Nanobody mutations against a bacterial RNA phosphodiesterase

An arginine on a loop of RNA 2',3'-cyclic phosphodiesterase, from Gammaproteobacteria, is the landmark of this site: the starting nanobody meets it with both CDR1 and CDR2. More arginines lie around it, and a nearby loop carries glycines and a lysine. All structures and binding effects described here are computed predictions, and none has been measured.

Target sequence: MVVSGKHRLFFALVPDQAVRRQVHDVQQLLGIDGRAVGPANLHVTLAFLGMQDAAAIPRISAVASGLSFEPCRVVLDHLGVFGRGSVLWLGAGAIPAALQNFQQALVAALMAAGIGHDPKPWKLHLTLYRRLRNPPPRLGSVAIEWRLTGFDLIESVGAKNGVEYHSIGHWDAAG

Starting nanobody: EVQLVESGGGLVQAGGSLRLSCVASGIDIENFDLAWYRQPPGNERDWVATIYDDVTKYADSVKGRFTVSRDNAKNTLYLQMNSLEPEDTATYYCWDDELRIWGQGTLVTVSS

Folding the sequences together gives this model.
């Protein structure tokens, strides 16, 4: 049961334990002077909803329940930076059409339901490190295969020492 | 509940100075990558300055004139703005990329 008040929400792809372990291996190999994102916080954002009233959560969940997620495969094989070099992430050189179409359908359904969301163009990325002090090293071939079988609604909770992400809804692919 | 509250804006003449504050609650700012952004009238938000640990970074347009700092005991991020120009007119916001929240902003108007 979700408590009353404001909730910071986003839809995301959440890696399973096997993918988390492979990401962890990449983080260890890089050994960067920065803050590695913990396994529980690894994700790819699909749509950021911002602050939402608890009363909106059933409506947000209904939007997600009306969508069909097609199973697909993405390969994380691309390093990039954000934050003027302070944030290192993994992305994909090729985004499956099913995933691209799903993300577009999700945004369209949110708009049709009048649910606020970040309108910036979607860029598939999984953050590896924050607080980089130096340019990241070159990394050889990286290829993490991730079989996508569903998506989550995540609540972001700020705490003194960082953020915590809690799944408050999950939708599996139909097949 | 995490909140970021900006203050210290106002009307100032070109060449003047202002000090902006961003008070955080619900987090300890020393554990986050807080940044200043600004939104000039009719324009998109632009990055101004970032601080984390002992690292500070500045947009080229403000380098040498603005100083970002923080006081962890007061849980407050600061932006000292010197040698202000009319082009610095904007609403100033603090932001954390991981929390993904904006404060309400504080308006700075620099008259010529």
């Amino acid at each position: 049961m979700v408590v009353s008040g404001k909730h910071r929400l986003f839809f995301a792809l959440v890696p399973d334990q096997a993918v988390r372990r492979q990401v962890h291996d990449v983080q260890q190999l890089l050994g960067i002077d920065g803050r590695a994102v913990g396994p529980a916080n690894l994700h790819v954002t699909l749509a950021f909803l911002g602050m939402q009233d608890a009363a909106a959560i059933p409506r947000i969940s209904a939007v997600a329940s009306g969508l069909s997620f097609e199973p697909c495969r993405v390969v994380l094989d691309h390093l990039g930076v954000f934050g003027r070099g302070s944030v290192l992430w993994l992305g994909a050189g090729a985004i499956p059409a099913a995933l691209q179409n799903f993300q577009q359908a999700l945004v369209a359904a949110l708009m049709a339901a009048g649910i606020g969301h970040d309108p910036k163009p979607w860029k598939l990325h999984l953050t590896l490190y924050r607080r980089l002090r130096n340019p990241p090293p070159r990394l050889g071939s990286v290829a993490i295969e991730w079989r996508l079988t569903g998506f989550d609604l995540i609540e972001s909770v700020g705490a003194k020492n960082g953020v915590e992400y809690h799944s408050i809804g999950h939708w599996d692919a139909a097949g | 509940e995490v909140q970021l509250v900006e203050s210290g804006g106002g009307l100032v003449q070109a060449g003047g100075s202002l000090r902006l504050s961003c008070v955080a609650s619900g987090i300890d700012i020393e554990n986050f990558d807080l940044a200043w952004y600004r939104q000039p009238p009719g324009n998109e938000r632009d990055w101004v300055a970032t601080i984390y640990d002992d690292v500070t970074k500045y947009a080229d347009s403000v380098k040498g004139r603005f100083t970002v700092s923080r006081d962890n005991a007061k849980n407050t991020l600061y932006l000292q703005m010197n040698s202000l120009e009319p082009e610095d007119t904007a609403t100033y916001y603090c932001w954390d990329d991981e929390l993904r929240i904006w404060g309400q902003g504080t308006l700075v108007t620099v008259s010529s």

Numbering runs sequentially along each chain, with no antibody scheme. Every mutation is in the nanobody, and each design is compared with the parent, the best design so far, initially the starting sequence.

Problem: Arg100 in CDR3 rests against target Phe48 and forms a salt bridge with target Asp118. What does R100K do?

Solution: Affinity is expected to stay about the same, so the parent is kept. Lysine gives up the bridge, but lies against target Phe10, Phe48, Ser156 and Tyr165 and hydrogen bonds to His43. These contacts may offset that loss and others, including the salt bridge from nanobody Glu98 to target Arg130.

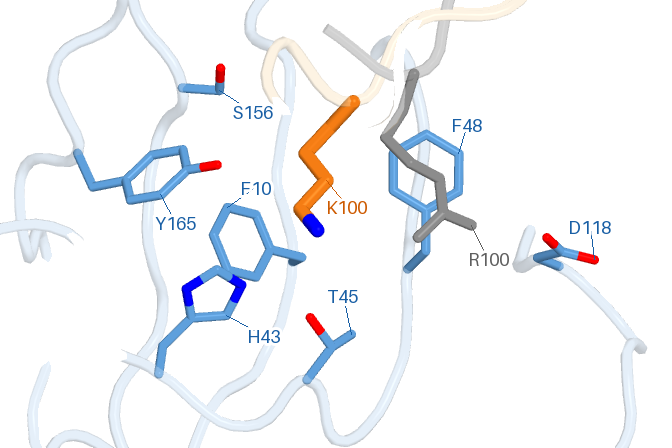
R100K near target Phe10, His43, Phe48, Asp118 and Tyr165, with the old side chain gray, the new one orange and target residues blue. These views use one predicted model apiece and draw its polar contacts as dashes; only those that persist from model to model count as bonds in the text.

Problem: Ile27 in CDR1 sits against target Gly158. How does I27W fare?

Solution: It is expected to reduce affinity. Tryptophan only grazes target Ala159, and the nanobody loses backbone hydrogen bonds from Asp28 to target Lys160 and from Glu30 to target Arg131. The indole is probably too bulky to seat CDR1 as isoleucine does.

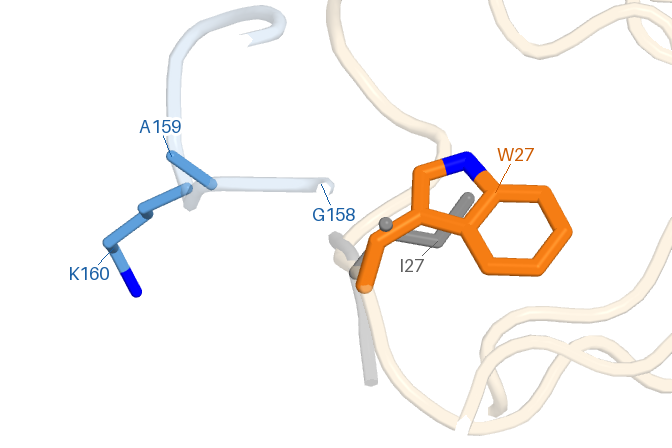
I27W beside target Gly158, Ala159 and Lys160.

Problem: Asp28 in CDR1 lies against target Lys160, and their backbones share a hydrogen bond. What follows from D28E?

Solution: No real change in affinity is expected. Glutamate keeps the same contacts, although nanobody Asn31 loses its hydrogen bond to target Asn161. A bond between backbones can plausibly tolerate a slightly longer polar side chain.

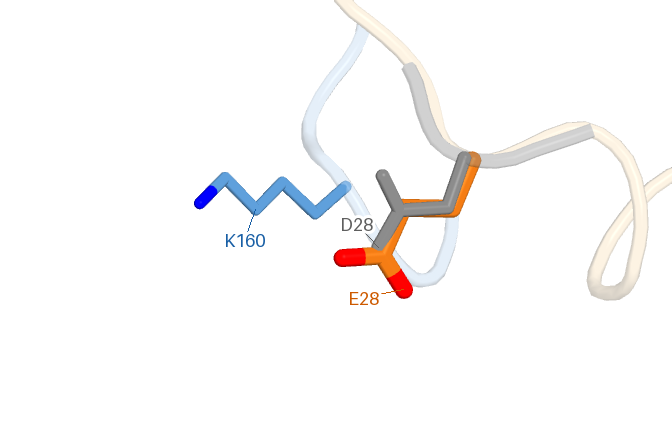
D28E next to target Lys160.

Problem: Lys57 in CDR2 hydrogen bonds to the backbone of target Arg84. What is the effect of K57Y?

Solution: A large reduction in affinity is expected. The variant has no reliably modelled binding position, so its contacts cannot be read. Perhaps a rigid ring cannot reach the backbone as lysine's flexible, amine-tipped chain does.

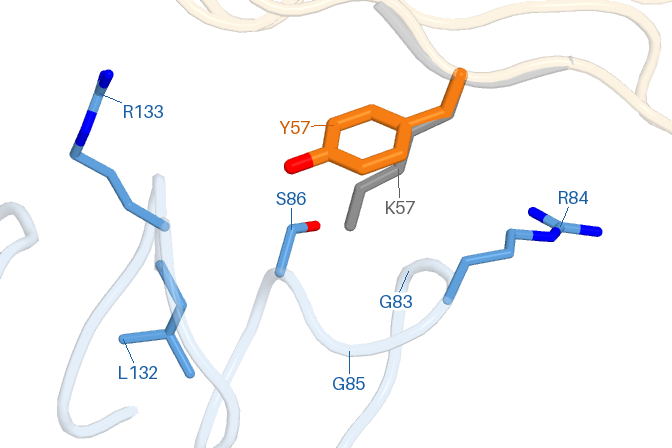
K57Y laid onto the parent's pose, near target Arg84, Gly85 and Ser86.

Problem: D28N removes the charge from the CDR1 aspartate that touches target Lys160 and bonds to its backbone. What happens?

Solution: The expected affinity is essentially unchanged. Asparagine preserves the packing and the backbone bond. Despite the neighbouring lysine, negative charge appears dispensable here.

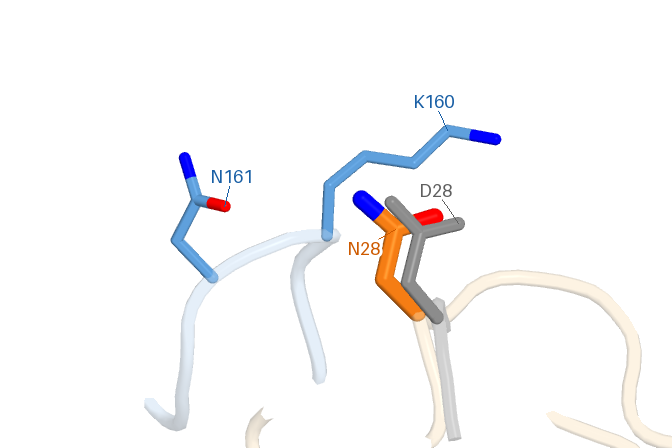
D28N with target Lys160 and Asn161.

Problem: R100H puts histidine in place of the CDR3 arginine that contacts target Phe48 and Asp118. How does it compare?

Solution: This mutation is expected to reduce affinity sharply. Histidine touches target Phe10 and Phe48 but loses the salt bridge, and a new one from nanobody Asp60 to target Arg84 does not rescue the design. Since lysine also loses the Asp118 bridge and is tolerated, the likelier requirement is a long, positive side chain. Histidine is shorter and mostly neutral.

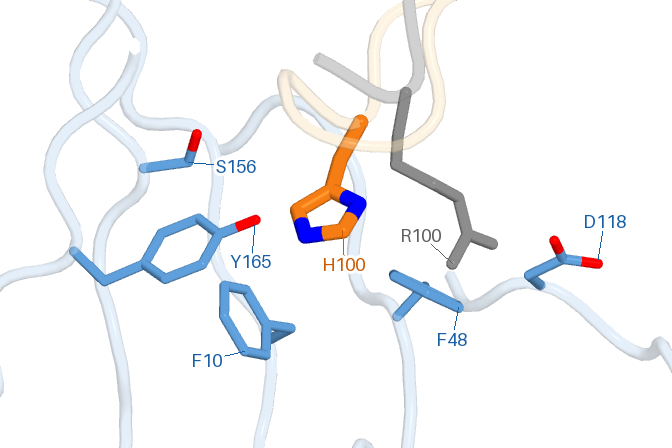
R100H among target Phe10, Phe48, Asp118 and Tyr165.

Problem: Asp53 in CDR2 forms salt bridges with target Arg131 and Arg133. What does D53T bring?

Solution: Reduced affinity is expected. Threonine hydrogen bonds to Arg131 but makes no salt bridge. Next door, nanobody Tyr52 stops packing on Arg131 and trades its bond to the target Leu132 backbone for one to Gly83. A neutral hydroxyl seems a poor substitute for a carboxylate between arginines.

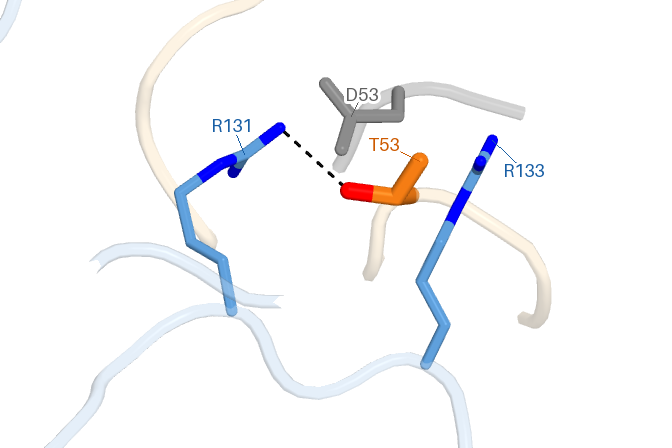
D53T facing target Arg131 and Arg133.

Problem: Leu99 in CDR3 leans on target Val163, and its backbone hydrogen bonds to target Arg8. What comes of L99E?

Solution: It is expected to reduce affinity greatly. Glutamate does form salt bridges with target Arg8 and Arg130 and hydrogen bonds with Ser156 and Tyr165. However, nanobody Glu98 loses its hold on Arg130 and Val163, and Asp28 loses its backbone bond. The new acid may compete with its neighbour, and stripping water from its charge may cost more than the new contacts repay.

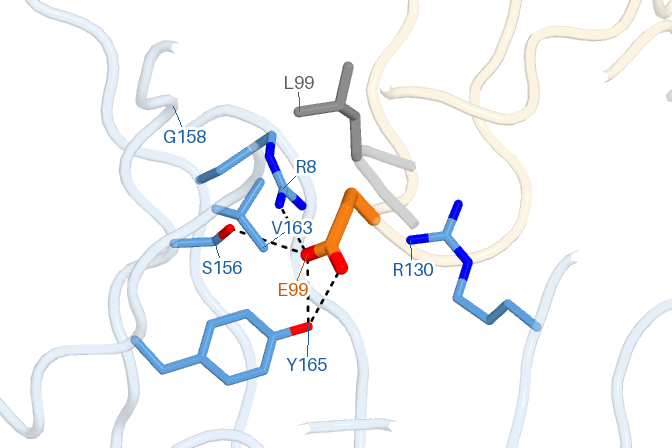
L99E amid target Arg8, Arg130, Ser156, Val163 and Tyr165.

Problem: Phe32 in CDR1 covers target Gly162, while its backbone hydrogen bonds to target Arg131. What does F32G do?

Solution: Affinity is expected to hold roughly level. Glycine retains the backbone bond. Nanobody Asp33 gains a salt bridge with target Arg130, while Val2 and Asp28 lose contacts with the target's Gly158–Lys160 stretch. The backbone appears to matter more than the ring.

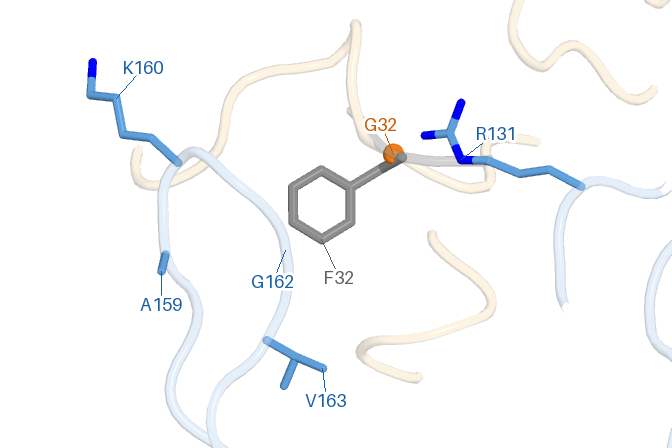
F32G near target Arg131, Lys160 and Gly162.

Problem: Asn31 in CDR1 hydrogen bonds to target Asn161 and the Lys160 backbone, and through its own backbone to Arg131. How does N31D fare?

Solution: A steep drop in affinity is expected. Aspartate keeps only the bond to Arg131, and nanobody Arg100 loses its bridge to target Asp118 amid other shifts. Asparagine's amide can donate hydrogen bonds and a carboxylate cannot, which probably explains the lost hold on the Lys160 loop.

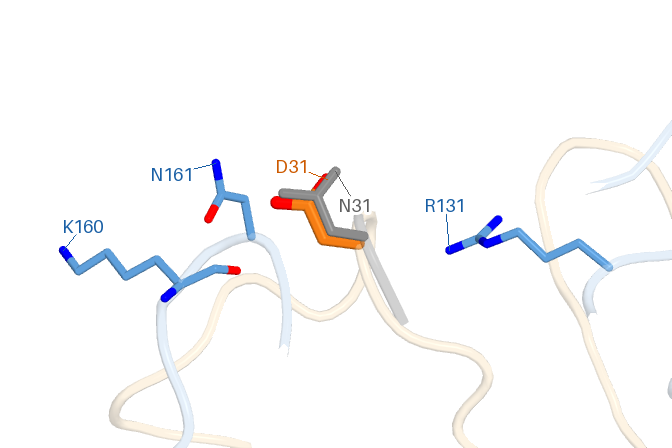
N31D with target Arg131, Lys160 and Asn161.

Problem: I27D places an acid where the CDR1 isoleucine meets target Gly158. What is the result?

Solution: The design is expected to have greatly reduced affinity, and no dependable arrangement of the complex emerges. Together with the tryptophan result, this suggests that the position needs a nonpolar side chain of moderate size.

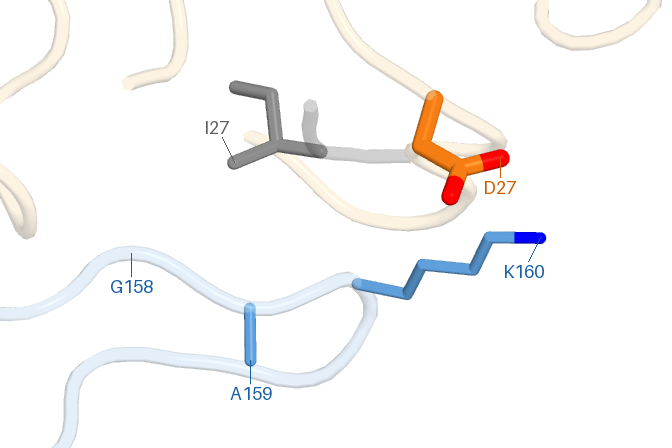
I27D superimposed on the parent's pose, beside target Gly158, Ala159 and Lys160.

Problem: D28W installs a large aromatic at the CDR1 position paired with the backbone of target Lys160. What follows?

Solution: Affinity is expected to fall a long way. The nanobody docks differently, with tryptophan against target Phe48, Leu49 and Gly116 through Pro119, and its backbone bonded to Asp118. Those contacts replace the original arrangement, which seems to suit the polar aspartate, glutamate and asparagine better.

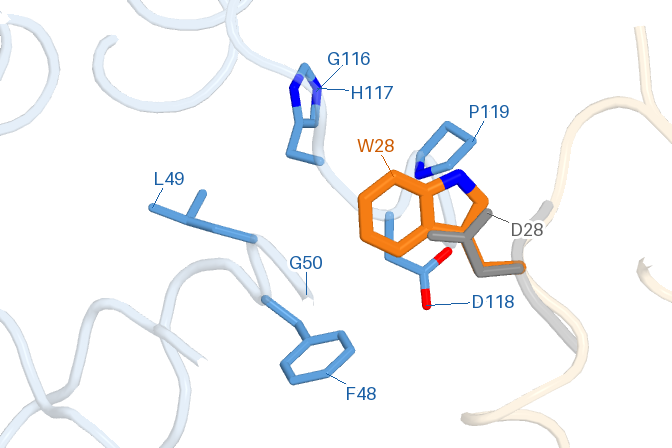
D28W with the old binder laid onto the new pose, near target Phe48, Leu49, His117 and Asp118.

Problem: Tyr52 in CDR2 nestles against target Ser86, Arg131 and Leu132 and hydrogen bonds to the Leu132 backbone. What does Y52N do?

Solution: It is expected to reduce affinity. Asparagine hydrogen bonds to Arg131 and to the backbones of Arg131 and Leu132, but the packing disappears. Nanobody Glu98 also loses its bridge to target Arg130, and nanobody Arg70 comes near the like-charged Arg131. Extra hydrogen bonds apparently cannot replace the ring's broad surface.

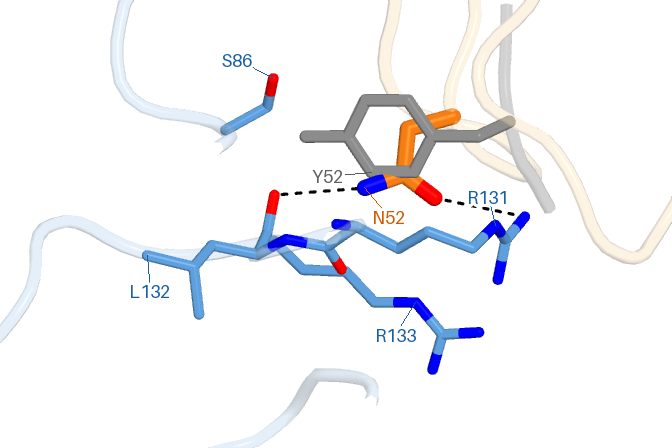
Y52N beside target Ser86, Arg131 and Leu132.

Problem: F32P alters the CDR1 residue that covers target Gly162 and bonds through its backbone to Arg131. How does it compare?

Solution: The mutation is expected to reduce affinity severely. Proline scarcely reaches Arg131, the backbone bond is gone, and nanobody Val2 and Asp28 come away from the target. Glycine shows that the phenyl ring can be spared, so the likely cause is proline's constrained backbone, which also lacks an amide hydrogen.

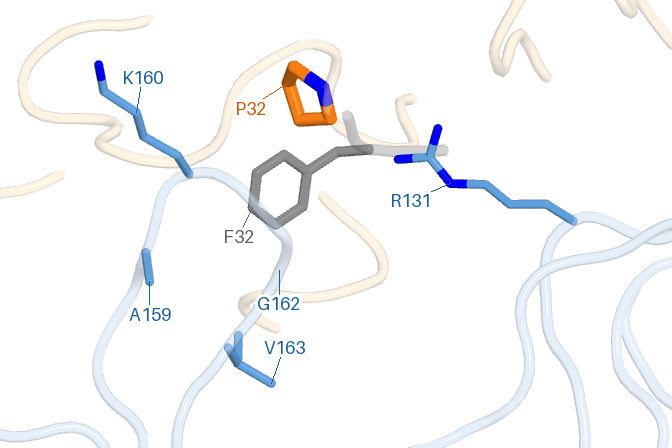
F32P near target Arg131, Lys160 and Gly162.

Problem: Gly26 in CDR1 only brushes target Gly158, Ala159 and Lys160. What is the effect of G26I?

Solution: It is expected to enhance affinity, and this design becomes the parent. Isoleucine touches the same residues just as lightly, and nanobody Arg70 moves near target Arg131, so the contacts do not explain the gain. Replacing glycine might stiffen the loop.

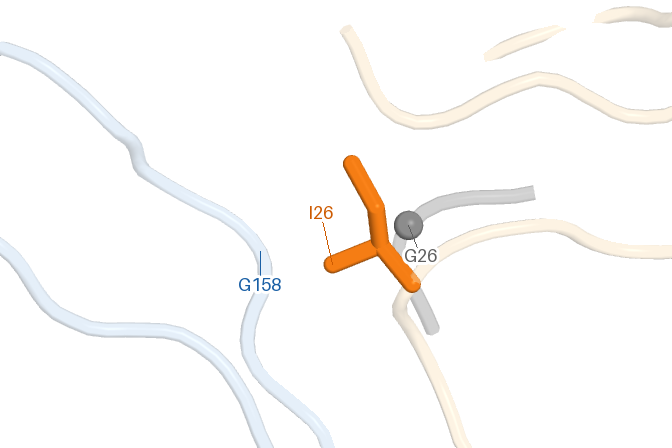
G26I next to target Gly158.

Problem: In the parent carrying G26I, Asp33 in CDR1 forms a salt bridge with target Arg131. What happens with D33A?

Solution: Enhanced affinity is expected, so D33A is carried forward too. Alanine makes little contact with Arg131, and nanobody Glu30 loses its backbone bond to that residue. However, nanobody Arg70 no longer sits close to it. Relief of that repulsion may help, and the bridge may be dispensable because nanobody Asp53 also pairs with Arg131.

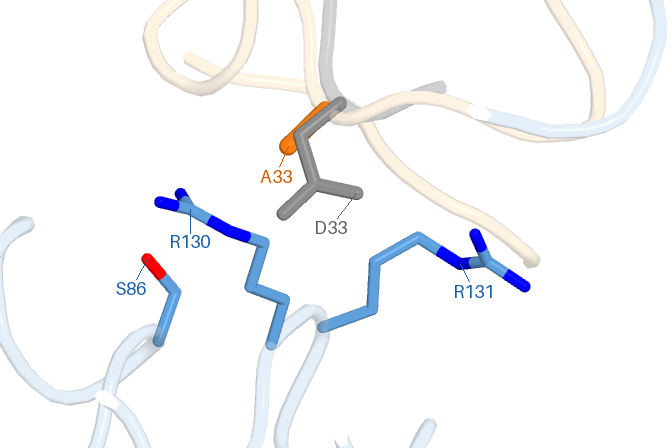
D33A near target Ser86, Arg130 and Arg131.

Problem: In the G26I + D33A parent, Asp28 still packs against target Lys160 and bonds to its backbone. What does D28L do?

Solution: A major reduction in affinity is expected, and the parent stays. The complex cannot be modelled with confidence. Leucine is close to aspartate in size, so its failure alongside tryptophan points to a need for polarity here.

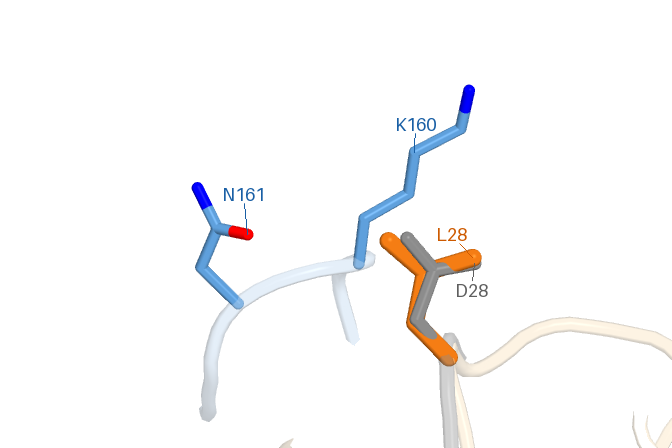
D28L overlaid on the parent's pose, with target Lys160 and Asn161.

The best design overall is G26I + D33A. It has a confidently modelled interface and is expected to enhance affinity greatly over the starting nanobody.

Final sequence: EVQLVESGGGLVQAGGSLRLSCVASIIDIENFALAWYRQPPGNERDWVATIYDDVTKYADSVKGRFTVSRDNAKNTLYLQMNSLEPEDTATYYCWDDELRIWGQGTLVTVSS

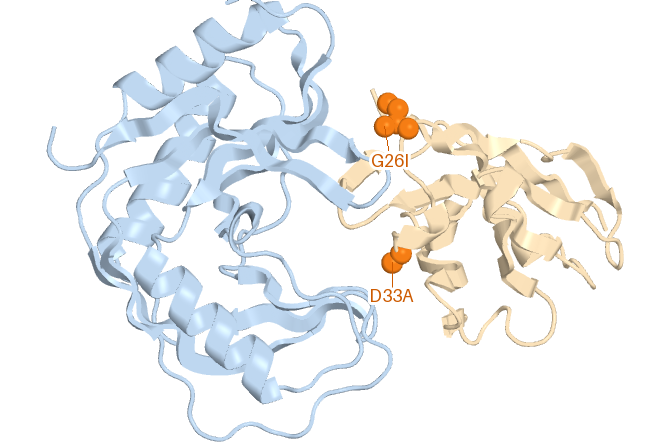
The final complex, with the target pale blue, the nanobody pale orange and the side chains that differ from the start as orange spheres.

The predictions favor a binder that meets this target's arginines with well-placed acids. Nanobody Asp53 pairs with target Arg131, Asp54 with Arg133, Asp97 with Arg130, and Glu98 with Arg35 and Arg130, though only Asp53 is probed by mutation. More acid is not automatically better: alanine is preferred at nanobody position 33, and acids at 27, 31 and 99 are strongly disfavored.

Along the target's Gly158–Gly162 loop, the predictions favor isoleucine at nanobody positions 26 and 27, a polar residue at 28 and a hydrogen-bond-donating amide at 31. Position 32 accepts phenylalanine or glycine. In CDR2, they favor an aromatic at 52 against target Arg131 and Leu132, and lysine at 57 reaching the Arg84 backbone. In CDR3, they favor leucine at 99 against target Val163 and a long, positive side chain at 100 beside Phe48. The things to avoid are excess bulk at 27, hydrophobic residues at 28, proline at 32, tyrosine at 57, histidine at 100, and trading away good packing simply to add polar contacts.